Q: How does a binder reach the hydrophobic patches on a surface so crowded with arginine, lysine and glutamate? That is the problem posed by this site on a bacterial PqqD family protein.

Target sequence: MKRFEKRAAAIGLTRSEALACIPEKSRQVKETILEDGNVLLDYTVTVRPWFSGLLKRMGVGADGRIAKKLQLDELGTQVWALVDNRKTVREIVRDFALSHQLMEKEAEVAVTRFVRELGKRGLIGLR

Starting minibinder, 65 residues: QKKEVYYMGDENSPSYKLGTSILDIIEDDALEELKKNAKKRSKKRKKTLKRILKKLLGIDDDEED

Computed backbone of the complex, before any changes:
Amino acid sequence: MKRFEKRAAAIGLTRSEALACIPEKSRQVKETILEDGNVLLDYTVTVRPWFSGLLKRMGVGADGRIAKKLQLDELGTQVWALVDNRKTVREIVRDFALSHQLMEKEAEVAVTRFVRELGKRGLIGLR
Amino acid sequence: QKKEVYYMGDENSPSYKLGTSILDIIEDDALEELKKNAKKRSKKRKKTLKRILKKLLGIDDDEED
């Protein structure tokens, strides 16, 4: 774990290389388009081993996974739609910036925060 | 050959840490640039970004089932 962090730092990832990464939607996610056009995401998370025993006694998450939902609002839905397993972060940023009359750096903050939050949930990875 | 990274949901995994480092590189530079140019940005544009950041995730995660 600490070794991987040192390798990343030693390789010296540039900003250009970071922007060239391609966000990828997790295959586990089920998308539902709601009547207002916003997307609802259904997914699962893995609980820690000690916690799964407690959940098993309560009849929840017998396999160590629990179901979760995340409803995106209008803007989150738009960024989610831009994640197509082909566009780089740079391309998503530029498209989002144009759509919302943002400076490119403003869109970078928005897109990276979105990808970070969905990545924490296991919904988006970087390739 | 580009190194591939798959960002998984386990916050303690090496893949998660590498992915967050990649995002930090982009976000930190962007925030620093925005701070440098803060006097040049209009009040209206600053409010627009704050609104967008608040609405990206929208409704809080209410797990059920």

A: The starting design lays two helices across the site, with nonpolar side chains on the patches and salt bridges around them, while a loop hydrogen-bonds to a target strand. All the structures and outcomes here are computed predictions about the interface, not measurements.

Q: The first candidate carries I26H. What happens?

A: The binder's I26, in helix 1, rests against the target's A18, L19, E108 and T112. With histidine there, the candidate ranks far lower than the start. No reliable pose emerges, so new contacts cannot be described, but a flat, polar ring probably suits this largely nonpolar spot poorly.

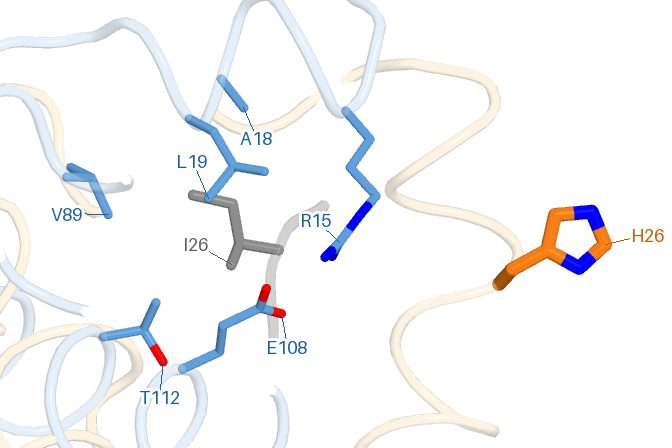
I26H laid onto the earlier design's pose, with the old side chain gray, the new one orange, and target residues R15, A18, L19, V89, E108 and T112 blue. Each close-up shows one of several predicted models, with close polar atoms joined by dashes; some don't hold up in repeat predictions, and the text doesn't count them.

Q: What about reversing a charge with K2E?

A: The binder's K2 lies in the opening loop and has no lasting contact with the target. The ranking is essentially unchanged, so the start remains the incumbent, the design to beat. Glutamate finds no steady partner either, and a new contact between binder M8 and target L126 brings no evident gain.

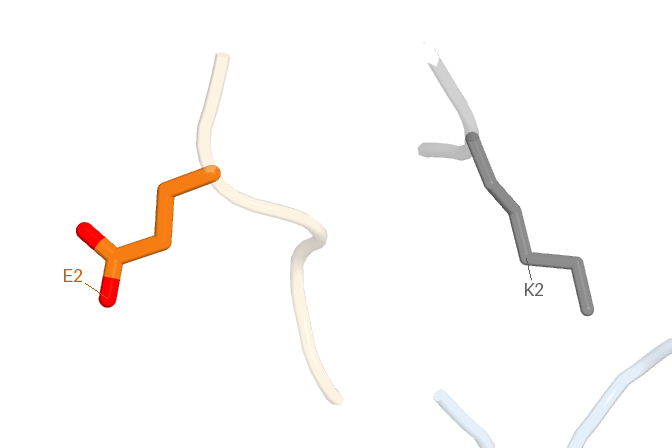
K2E, with the old binder laid onto the new pose and no target residue near enough to draw.

Q: And K3D, next door?

A: K3 also lacks a steady partner in the starting design. This candidate comes out level and is not kept. The aspartate only grazes the target's R127, perhaps too lightly for their opposite charges to matter. Elsewhere, binder L18 meets target I11.

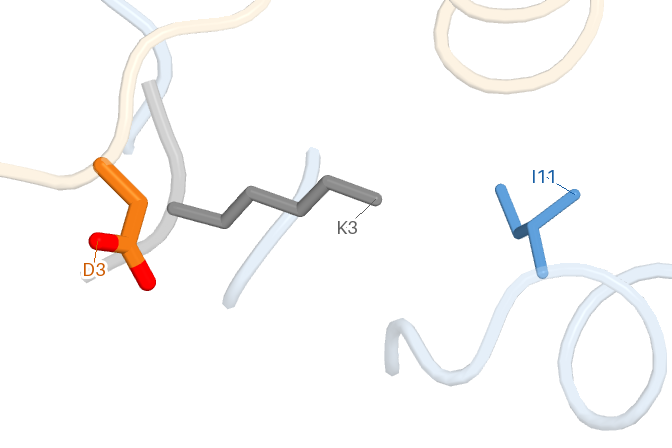
K3D, shown with the target's I11.

Q: What does E63D do at the other end of the chain?

A: E63, in the binder's tail, makes no consistent contact with the target. The modelled interface holds steady, and the incumbent stays. Aspartate keeps the charge and is just as unengaged, which likely explains the indifference.

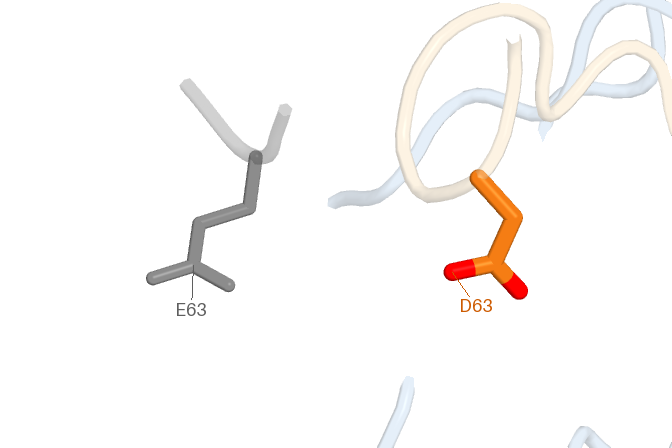
E63D, with the old binder laid onto the new pose and no target residue within drawing range.

Q: How does T48R fare?

A: T48, in the binder's helix 2, only brushes the target's L102. With arginine the modelled interface improves, and this candidate becomes the incumbent. R48 hydrogen-bonds to the backbone of the target's H100, suggesting that the long side chain brings a donor to a carbonyl that threonine cannot reach.

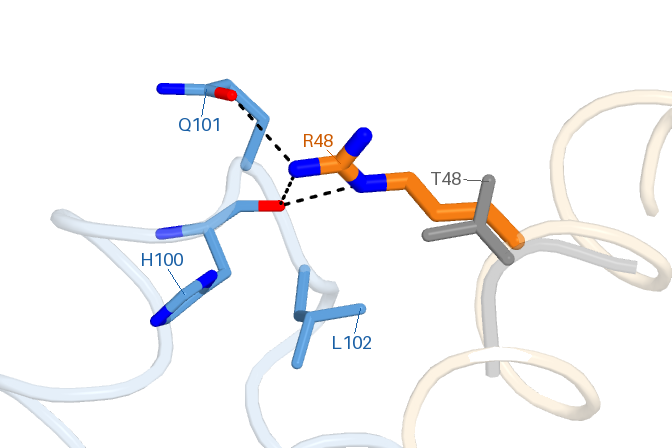
T48R beside the target's H100, Q101 and L102.

Q: With R48 in place, what comes of L31V?

A: L31, in helix 1, leans on the target's V109. Shortening it leaves the ranking about where it is, so leucine stays. Valine just skims target V109 and R113, which implies that close packing from this position contributes little.

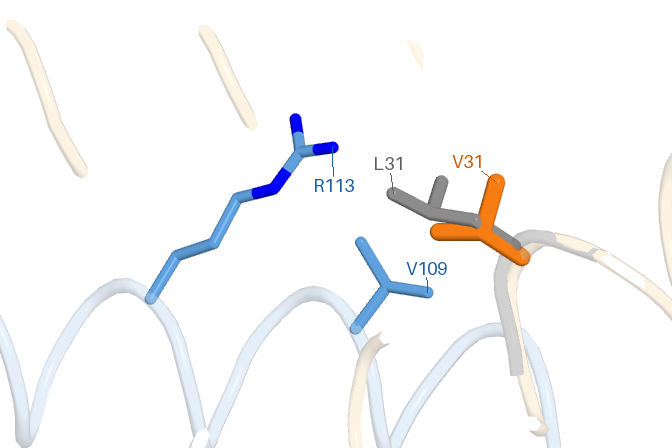
L31V with the target's V109 and R113.

Q: Back at position 3, what about K3R?

A: In the incumbent's model, the binder's K3 now lies against the target's R127. The candidate ranks about equal and is set aside. Arginine keeps that contact, while binder R41 picks up target M103. Since aspartate also makes little difference, charge at position 3 seems unimportant.

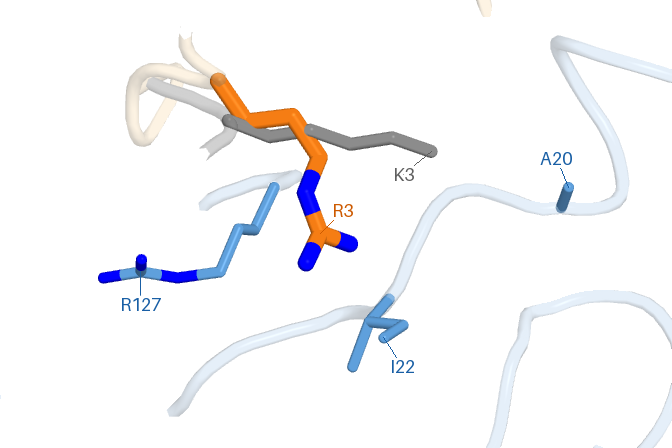
K3R with the target's A20, I22 and R127.

Q: What happens with A30V?

A: The binder's A30, in helix 1, sits against the target's K105 and E108. The modelled interface deteriorates sharply. The prediction cannot place this candidate with confidence; one plausible reason is that a branched side chain needs more room than the alanine methyl occupies.

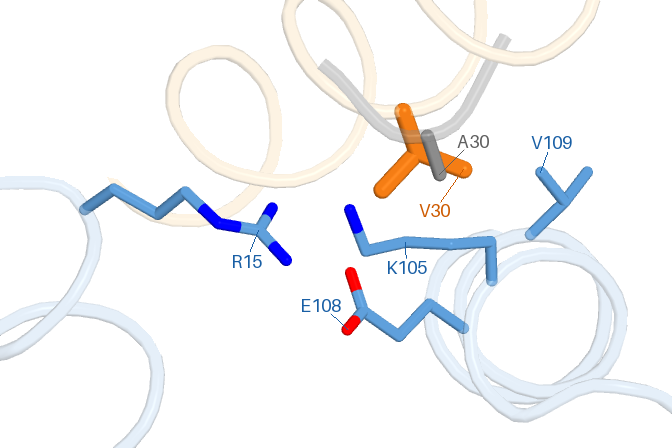
A30V among the target's R15, K105, E108 and V109.

Q: And an aromatic ring there, A30Y?

A: This replaces the same methyl beside target K105 and E108, and it too ranks far below the incumbent. The pose is again uncertain. Tyrosine could in principle hydrogen-bond to those charged neighbours, but its bulk probably keeps the helix from seating.

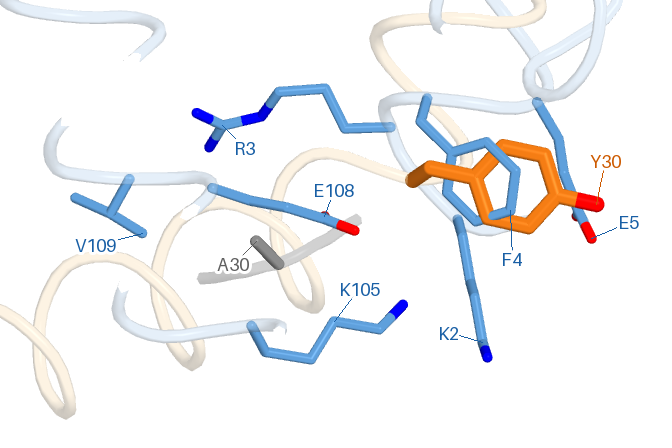
A30Y laid onto the earlier design's pose, with target residues including F4, K105, E108 and V109.

Q: What about the polar amide of A30N?

A: Alanine's contacts with target K105 and E108 are again at stake. The ranking falls steeply, with no dependable pose. Branched, aromatic and polar replacements all fare badly and all are larger than alanine, so size is the likeliest cause. Each also favors a helix less than alanine does.

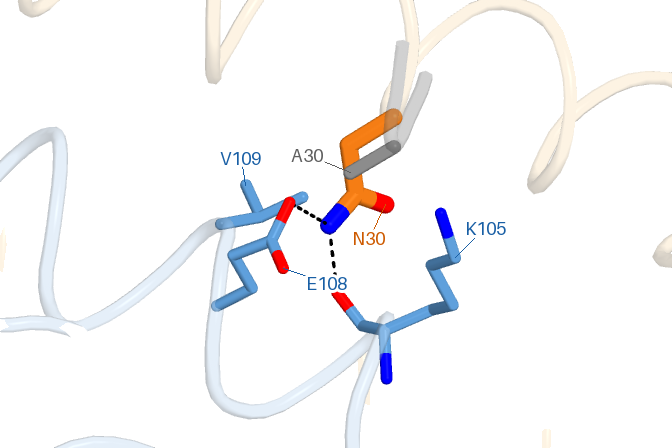
A30N with the target's K105, E108 and V109.

Q: In helix 2, what does L53E do?

A: The binder's L53 nestles against the target's V109, A110 and R113. With glutamate, the modelled interface deteriorates greatly. E53 holds no stable contact, even with R113, and binder R45 loses its packing against target M103 and E106. The cost of burying a charge on a nonpolar patch probably unsettles this helix's fit.

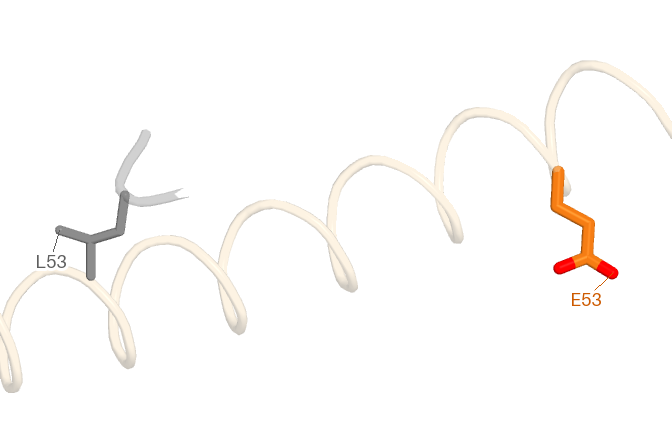
L53E, with the old binder laid onto the new pose and no target residue close enough to show.

Q: How does swapping isomers with I26L turn out?

A: In the incumbent, I26 touches the target's A18, L19, V89, E108 and T112, and its backbone hydrogen-bonds to target R15. The candidate ranks lower, though the drop is smaller than with histidine. Leucine keeps A18, L19 and T112 and adds target F4, but loses V89, E108 and the hydrogen bond. Binder I22 also leaves target C21 and L126, and new contacts from binder R41 and K55 do not compensate. Shape appears to matter here along with hydrophobicity.

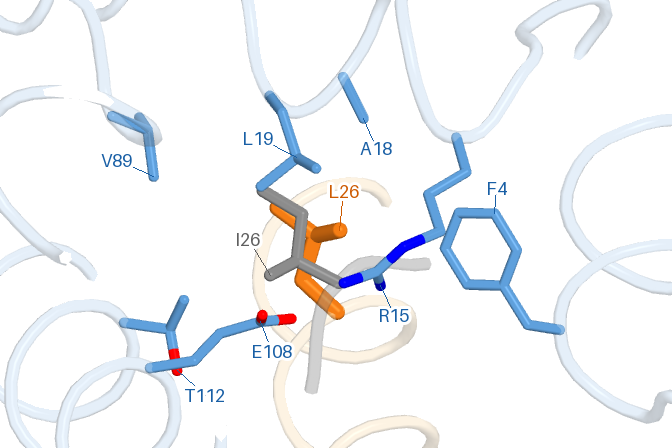
I26L amid the target's F4, R15, A18, L19, V89, E108 and T112.

Q: What is the effect of Y7W?

A: Y7, in the binder's opening loop, lies over the target's S26, I124 and G125. Tryptophan ranks higher and is carried forward with R48. It keeps those contacts and extends to target K25, so the larger ring probably helps by covering more of the strand surface.

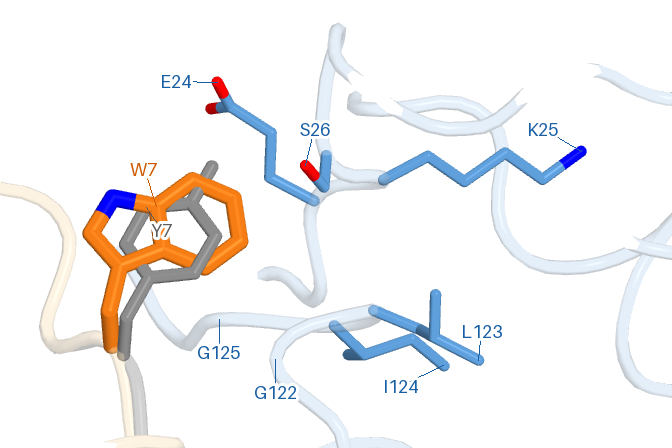
Y7W with target residues including E24, K25, S26, I124 and G125.

Q: And lengthening an acid with D28E?

A: D28, in helix 1, touches the target's F4 and forms a salt bridge with its R7. The ranking hardly moves, and aspartate stays. Glutamate maintains neither interaction, so the contacts do not explain the even result.

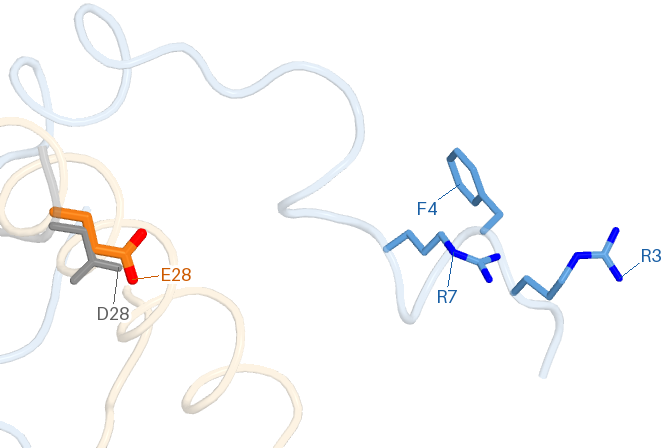
D28E near the target's R3, F4 and R7.

Q: What happens when L31V and E64L come together?

A: Binder L31 rests on the target's V109, while E64 in the tail has no regular partner. The modelled interface improves, and both changes enter the incumbent. V31 only grazes target V109 and R113, and L64 now settles on V109. Salt bridges appear from binder E33 to target K105, and from binder D61 and E63 to target R113.

The leucine may anchor the tail and bring its acids within reach. L31V alone is neutral in an earlier background, which hints at E64L, but E64L is never tried alone, so the gain belongs to the pair.

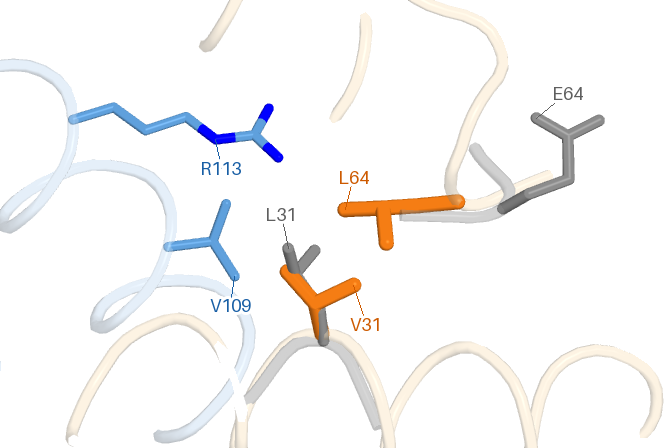
L31V and E64L with the target's V109 and R113.

Q: How about K55V?

A: K55, in helix 2, lies against the target's L75. The candidate ranks alongside the incumbent and is not adopted. Valine also touches L75, so it may simply stand in for lysine's hydrocarbon stem. Elsewhere, binder A30 gains contact with target E108, and binder D28 loses target F4.

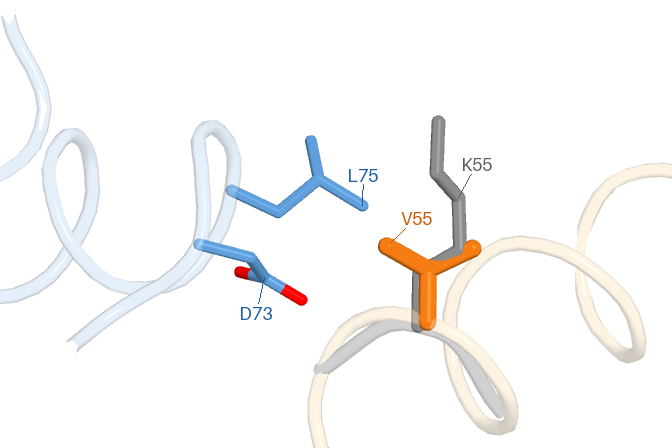
K55V beside the target's D73 and L75.

Q: Which design stands highest overall?

A: The one carrying Y7W, L31V, T48R and E64L. It ranks far higher than the start, and its interface is predicted with confidence.

Final sequence: QKKEVYWMGDENSPSYKLGTSILDIIEDDAVEELKKNAKKRSKKRKKRLKRILKKLLGIDDDELD

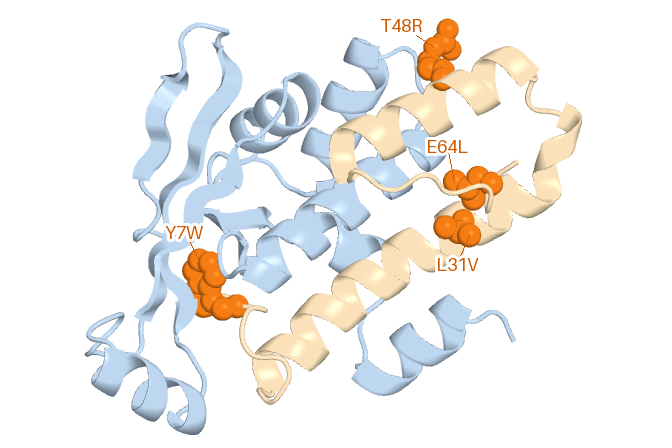
The whole final complex, with the target pale blue, the binder pale orange, and side chains that differ from the start as orange spheres.

Q: So what does this target want from a binder?

A: The predictions favor closely fitted nonpolar side chains on both helices: isoleucine at 26 against the target's A18, L19 and T112, a small alanine at 30, and leucine at 53 on the target's V109 and A110. Binder I22, L23, I52 and L56 extend that packing, though no candidate tests them.

Around this core, the models pair binder acids with the target's R7, R15, K105, R113 and R116, and binder arginines with its E106. They favor tryptophan at 7 over the strands, arginine at 48 reaching the target backbone around H100 and Q101, and leucine at 64 on target V109, in company with valine at 31.

The changes tried at binder positions 2, 3, 28, 55 and 63 matter little. What the predictions disfavor is disturbing the core: a polar or reshaped side chain at 26, a larger one at 30, or a negative charge at 53.